# A minibinder for V-type ATP synthase subunit F

The target is subunit F of the V-type ATP synthase from a Thermoprotei archaeon. Its binding site is a largely hydrophobic surface of helices, strands and loops that also includes several arginines.

Target sequence: MLVDMLASLAGKFKNKLYSIMAGGILKVVFIGDKDTVTAFRLIGIEGIVVNSPSEMESRLSEVIRERKDVGLILLSDYYATDLMERINELRLKFAIPAITIVPSRRSRGEFKVDYKEVIKSALGLKV

The starting binder has 65 residues and meets this surface with two helices.

Starting sequence: MKDFTLDDFEELLEFLGYAVADLEVQVITSKSPETKEAKYKVYSQFADFLREKAEQYKKEKEEEQ

Predicted starting complex, target first:
């Protein structure tokens, strides 16, 4: 079900992107805890391990300035909730890379989102 | 490489699904046509990547059964 909803959404937008753009492939980088980094690497997502909000901010800034091949940065909510003002500044300043905050296995409970309901709502699906 | 399970794989796919949904919102709410187009490119590429991984997960899940 989640997989099918994601496939439908991707197909809906893909035709317009394909006809307009000829650009190269942009990479995805995850910044967060070691356990999640290790897991993402196994499915082909590059990861950067950080151990504090300060370290996350430093590595985030570094990726934006030095990694022109990165189109999307995923941030673990475990550290990102302490950086929301900075993240919002960067989102306004840069169209690329896009910056998202995702749930983590080690959430401190401050960024608590039922992402299944968020995905259903974003896709326009009901119950 | 120990301890990575199909449940772990499913969990990661769900985390990535949230990122795709958030990217869609970022595309829709972008005011600049240049920003909207740039984020749409990222969104489309990442959604395709996630689709491939979800298909891989389904195949591996069926083999476990």

All structures and outcomes here are computed predictions, plausible but unconfirmed by measurement.

## F15L/F46Y

F15L/F46Y is predicted to impair binding severely. In the binder's first helix, leucine keeps the contacts of F15 with target F40 and P103 but loses S104. In the second helix, Y46 adds a hydrogen bond to the backbone of target L26, yet the binder shifts and its K53 loses one to target I43. Either substitution could be responsible.

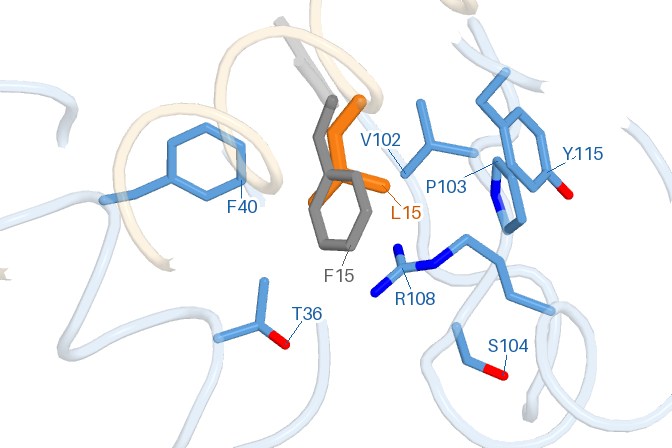
F15L, with the old side chain in gray, the new one in orange, and target residues including F40, P103 and S104 in blue. Only one of the repeated predictions is pictured each time, with dashes for its possible hydrogen bonds; some don't hold up in repeat predictions, and the text doesn't count them.

## K58R

K58R is predicted to be harmless. This second-helix lysine only grazes target V3 and D4, and arginine, with the same charge, only grazes V3. With no gain, the substitution is not kept.

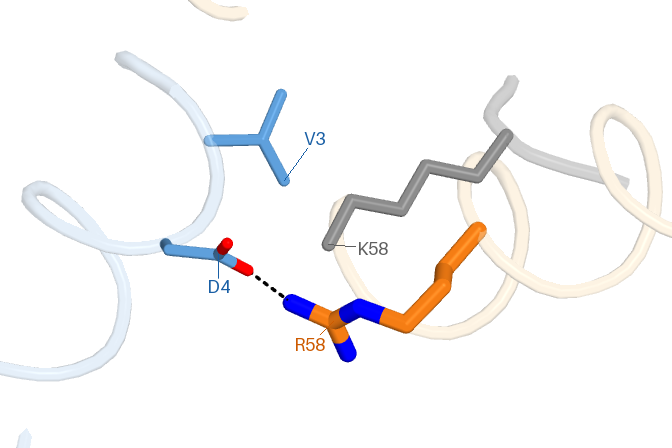
K58R beside target V3 and D4.

## E14A

E14A leaves predicted binding about the same. Alanine in the first helix still meets target Y115 but loses L2, suggesting that the glutamate contributes little in this pose.

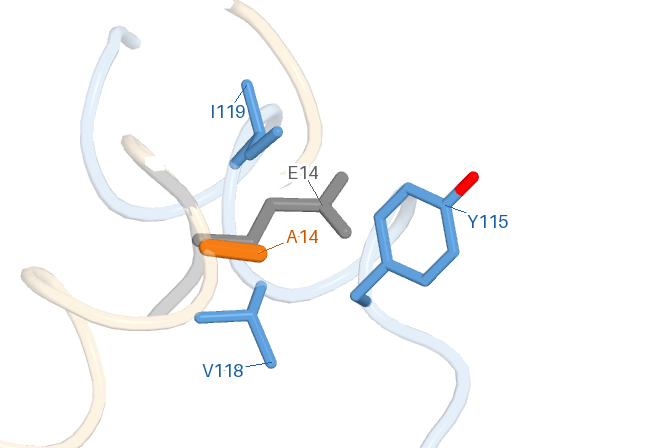
E14A near target Y115, V118 and I119, with the old binder overlaid on the new pose.

## Y18M/F49H

Y18M/F49H is a poorer predicted binder. Binder Y18 lies against target I101, P103, Y115 and V118, of which methionine retains only P103. Binder F49 touches target I45, whereas the more polar histidine finds no lasting partner. The pose shifts, and lost hydrophobic contact at either position could explain the result.

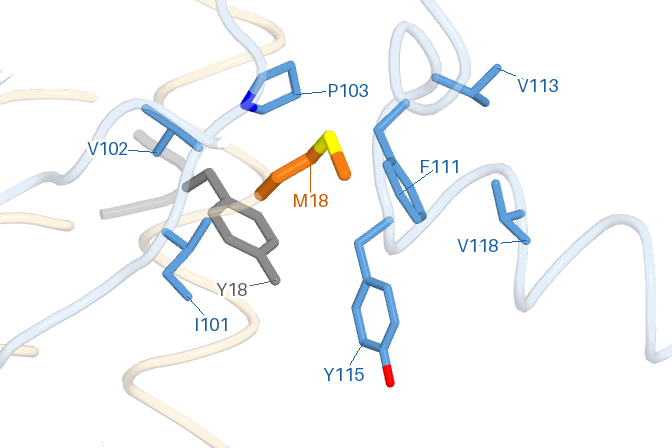
Y18M among target I101, P103, Y115 and V118.

## F9N/F15L

F9N/F15L brings a predicted loss. The small, polar asparagine nearly gives up the contact of binder F9 with target I43, while L15 holds target P103 but loses F40 and S104 as the pose shifts. Both variants containing F15L fare poorly, although neither isolates it.

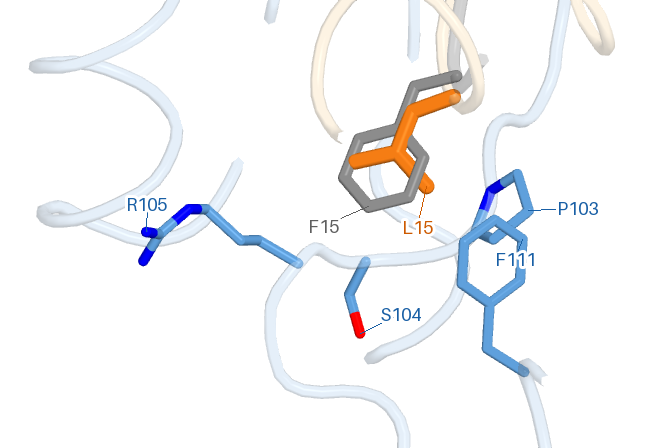
F15L near target P103, S104 and R105, with the old binder overlaid on the new pose.

## V20F

V20F is predicted to improve binding and replaces the starting design as the running best. Valine in the first helix scarcely reaches target L9, while the larger phenylalanine rests against it. This hydrophobic contact may outweigh those lost between binder L23 and target T100 and between binder K41 and target M21.

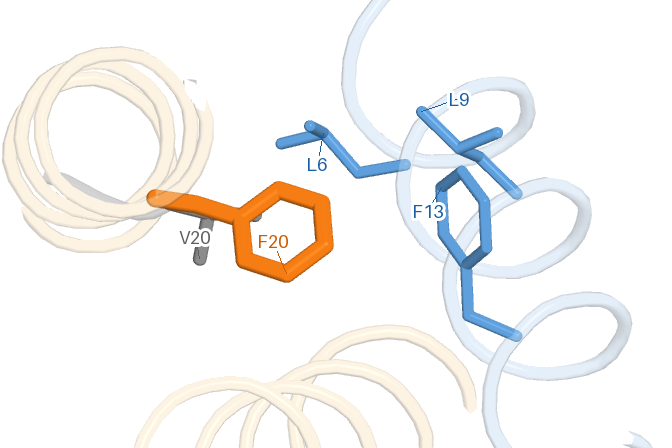
V20F with target L6, L9 and F13.

## Q26R

Added to the V20F design, Q26R causes a large predicted loss. The first-helix glutamine hydrogen-bonds to the backbone of target I99. Arginine gives up that bond and puts a positive charge against target R91, and both changes are likely costly.

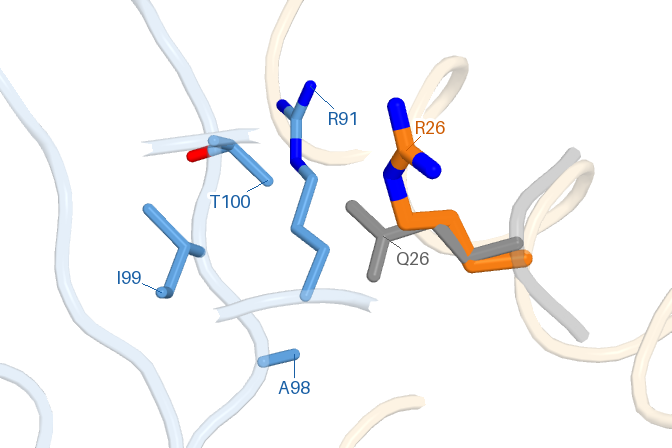
Q26R beside target R91 and I99.

## K41R

K41R makes little predicted difference. The second-helix lysine touches target G23, while arginine has no stable contact in a shifted pose, so the G23 contact appears dispensable.

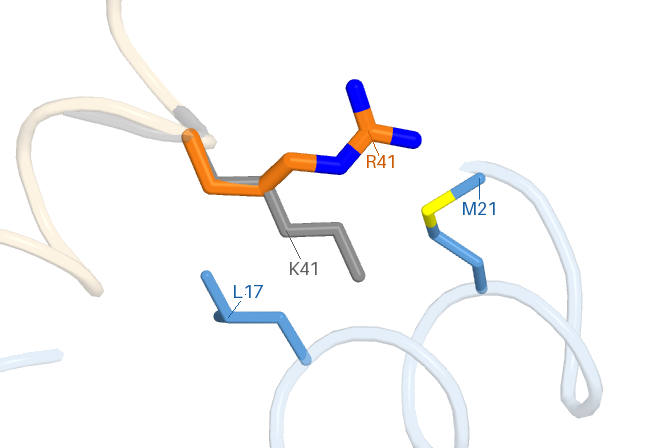
K41R near target L17 and M21, with the old binder overlaid on the new pose.

## G17V/Y43M

G17V/Y43M is predicted to be harmful. Valine settles against target L6, Y115 and I119, where glycine makes little contact, and methionine keeps the tyrosine's contact with target F13. Other contacts form elsewhere, although binder L23 loses target L72. The contacts do not clearly explain this outcome.

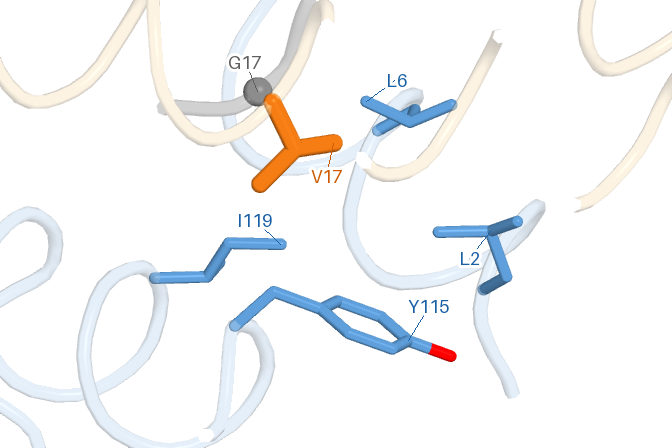
G17V among target L2, L6, Y115 and I119.

## L16M

L16M is neutral for predicted binding. Methionine preserves the first-helix contacts with target F40 and I45 and adds I43, while binder F15 trades target F40 for T36. Either hydrophobic side chain seems to serve.

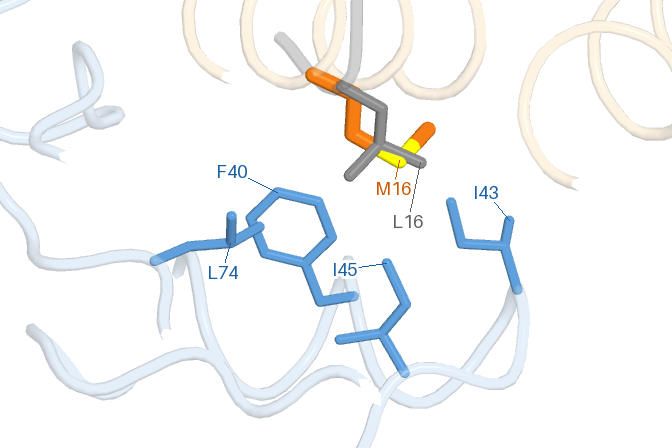
L16M with target F40, I43, I45 and L74.

## L16M/K41R

Together, L16M/K41R are also predicted to be harmless. Binder M16 now meets target F40 and I43 but not I45, and R41 leaves target G23 to brush S19 and A22. The result matches the single substitutions, and neither is carried forward.

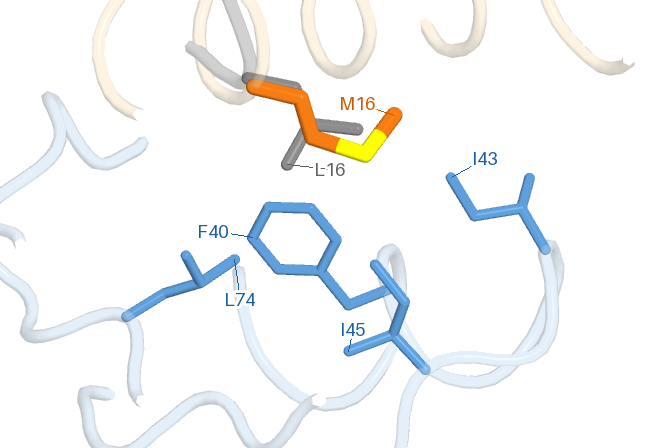
L16M in the paired variant, with target F40, I43, I45 and L74.

## A19F

A19F is a far poorer predicted binder. The first-helix alanine sits just within reach of target L74, T100 and V102, and with phenylalanine the binder cannot be placed reliably. There is probably too little room for a ring.

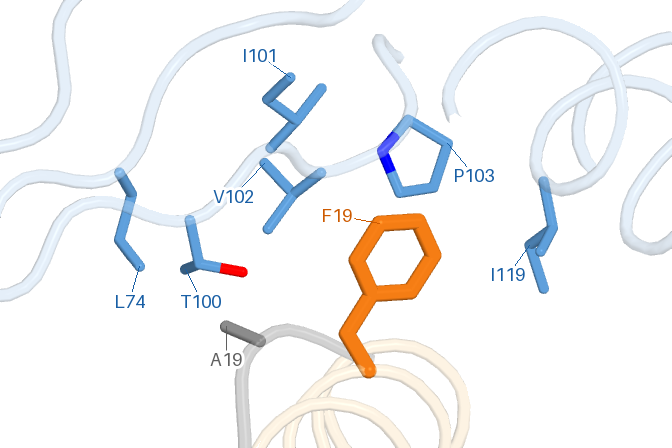
A19F among target L74, T100 and V102.

## D48N/R51K

Predicted binding holds steady with D48N/R51K. In the second helix, N48 gains contact with target L17, and K51 sits more closely against target A7 and A10 than arginine does. The new lysine is also near target K14, whose like charge may offset these gains.

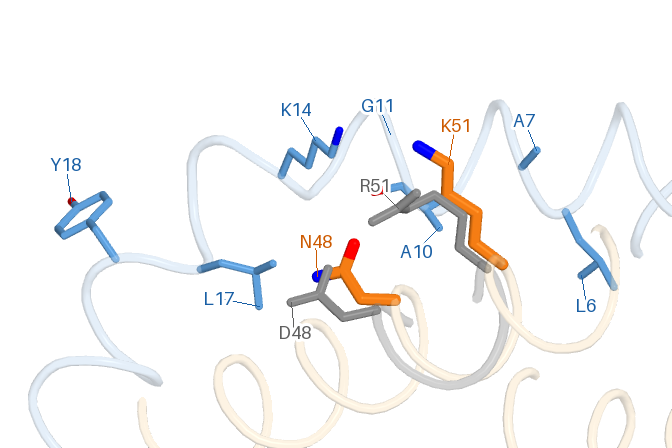
D48N/R51K with target A7, A10, K14 and L17.

## L12M/L50R

L12M/L50R gives a predicted gain and joins V20F in the running best. The flexible methionine keeps target A39 and F40 and exchanges I43 for R105. As the pose shifts, binder E14 forms a salt bridge with target R108, and binder F15 gains target T36 and R108. Binder position 50 has no persistent target contact before or after, but an indirect effect is possible, so neither substitution can take sole credit.

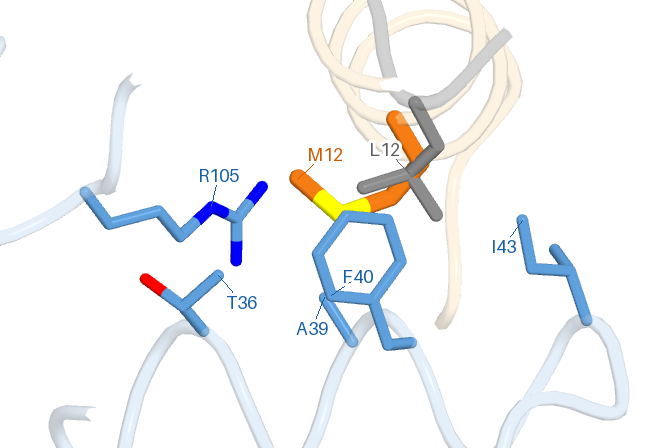
L12M with target A39, F40, I43 and R105.

## S30A/K41R

S30A/K41R is predicted to bind about as well as the new running best. Binder position 30, in a loop, has no lasting target contact either way. R41 gains a hydrogen bond to the backbone of target G24 and touches L26, but binder D22 loses its bond to the backbone of target I101, perhaps an even trade.

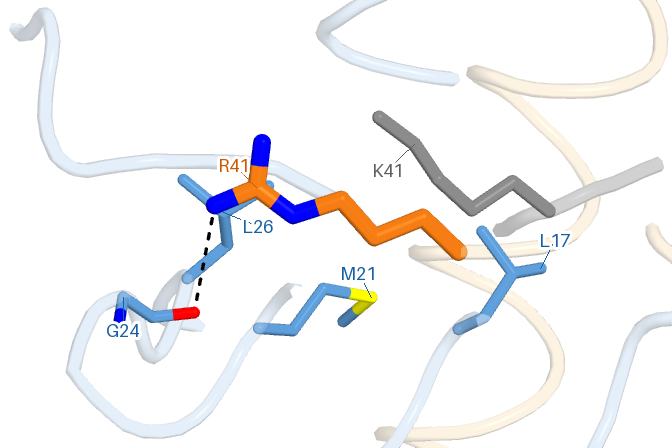
K41R with target L17, M21, G24 and L26.

## M12W

M12W is predicted to be very harmful. Tryptophan keeps target F40 but exchanges A39 and R105 for I43 and I45. The binder shifts, separating its F15 from target R108 and its F46 from target V28. Since leucine and methionine both fit, the bulky, rigid ring is the likely problem.

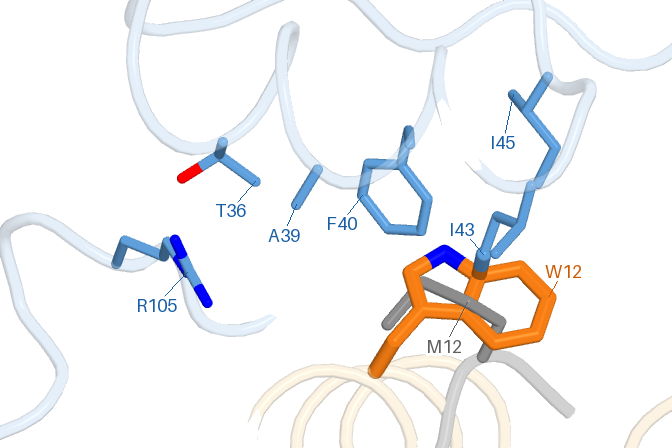
M12W among target A39, F40, I43, I45 and R105.

## F20V/K41R

F20V/K41R yields no clear predicted change. In the current pose, neither phenylalanine nor valine at binder position 20 holds a target contact, while R41 picks up target M21. The earlier benefit of F20 may depend on the pose, or R41 may compensate for its removal. The running best keeps F20.

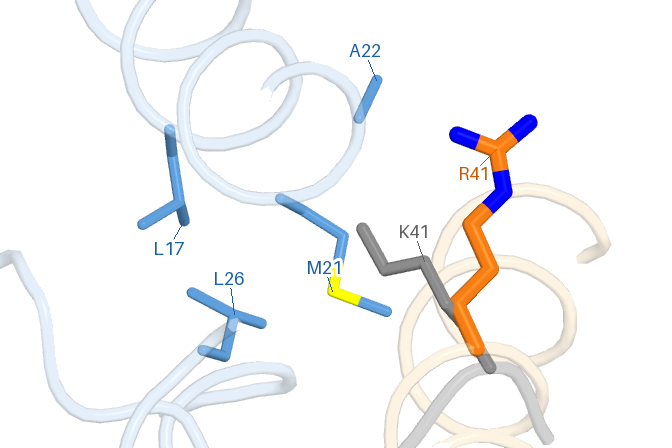
K41R with target L17, M21, A22 and L26.

## L23K

L23K is predicted to impair binding greatly. The first-helix leucine lies against L72 in a target strand, and the lysine variant has no dependable pose. Burying a charge on this hydrophobic surface is a plausible cause.

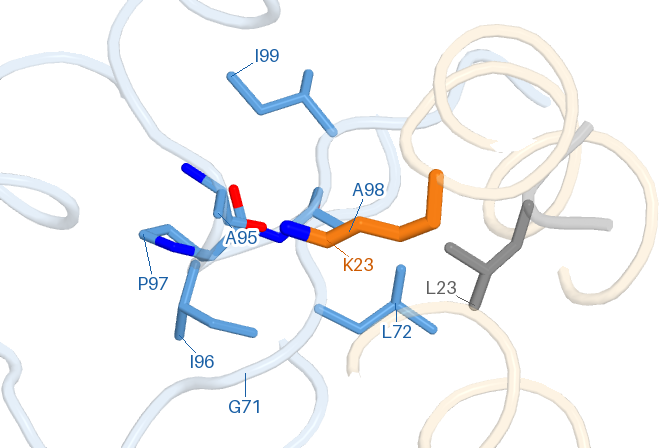
L23K near target L72, I96 and A98, with the variant overlaid on the earlier design's pose.

## Q26R on L12M/V20F/L50R

In this background, Q26R is again a predicted loss, though a less severe one. The hydrogen bond to target I99 disappears and arginine sits near target R91, while binder D22 also loses its bond to target I101. The repeat suggests a local chemical mismatch.

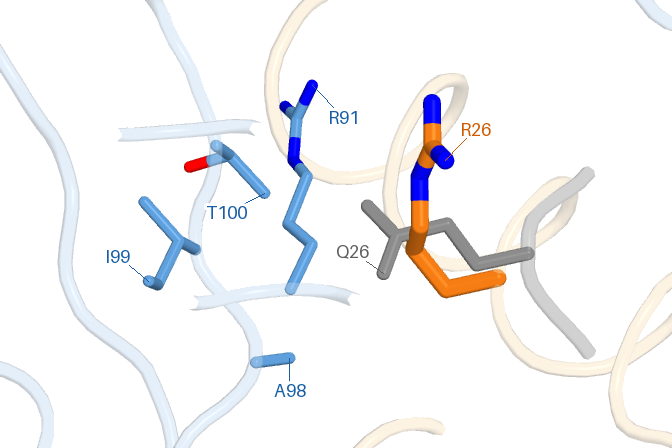
Q26R with target R91, A98, I99 and T100.

## The final design and what the target favors

The best design overall is L12M/V20F/L50R, a better predicted binder than the start, with a confidently modelled interface.

Final sequence: MKDFTLDDFEEMLEFLGYAFADLEVQVITSKSPETKEAKYKVYSQFADFRREKAEQYKKEKEEEQ

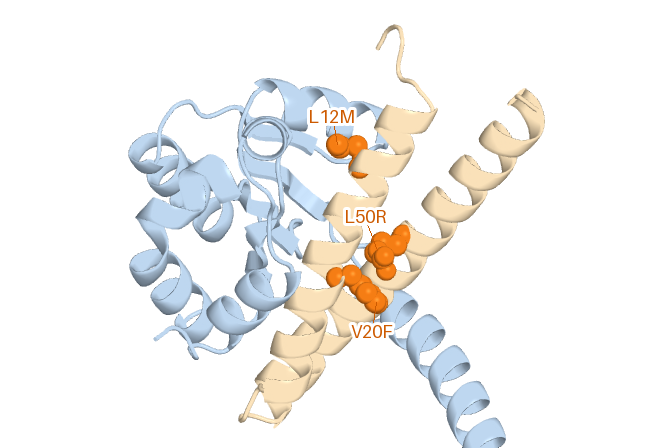
The final complex, with the target in pale blue, the binder in pale orange, and the side chains from L12M/V20F/L50R as orange spheres.

The predictions favor a broad hydrophobic face. Binder F4, F9, M12, L16 and F49 cover the target patch around A39, F40, I43 and I45. Binder F15 and Y18 meet target P103, while binder L23 and F46 meet target L72. Leucine or methionine suits binder positions 12 and 16. The aromatic residues at 9, 15, 18, 46 and 49 seem worth keeping, though that evidence comes from paired substitutions. Phenylalanine at 20 helps in at least one background, and M12 and R50 are supported as a pair.

Around this face, the modelled interface pairs acidic binder residues with target arginines: D8 and E11 with R105, D22 with R91, and E14 with R108. Neutral glutamine at binder position 26 bonds to the target backbone, as do binder K39, Q45 and K53. Binder positions 41 and 58 accept lysine or arginine. The predictions disfavor tryptophan at 12, a large ring at 19, and positive charge at 23 or 26.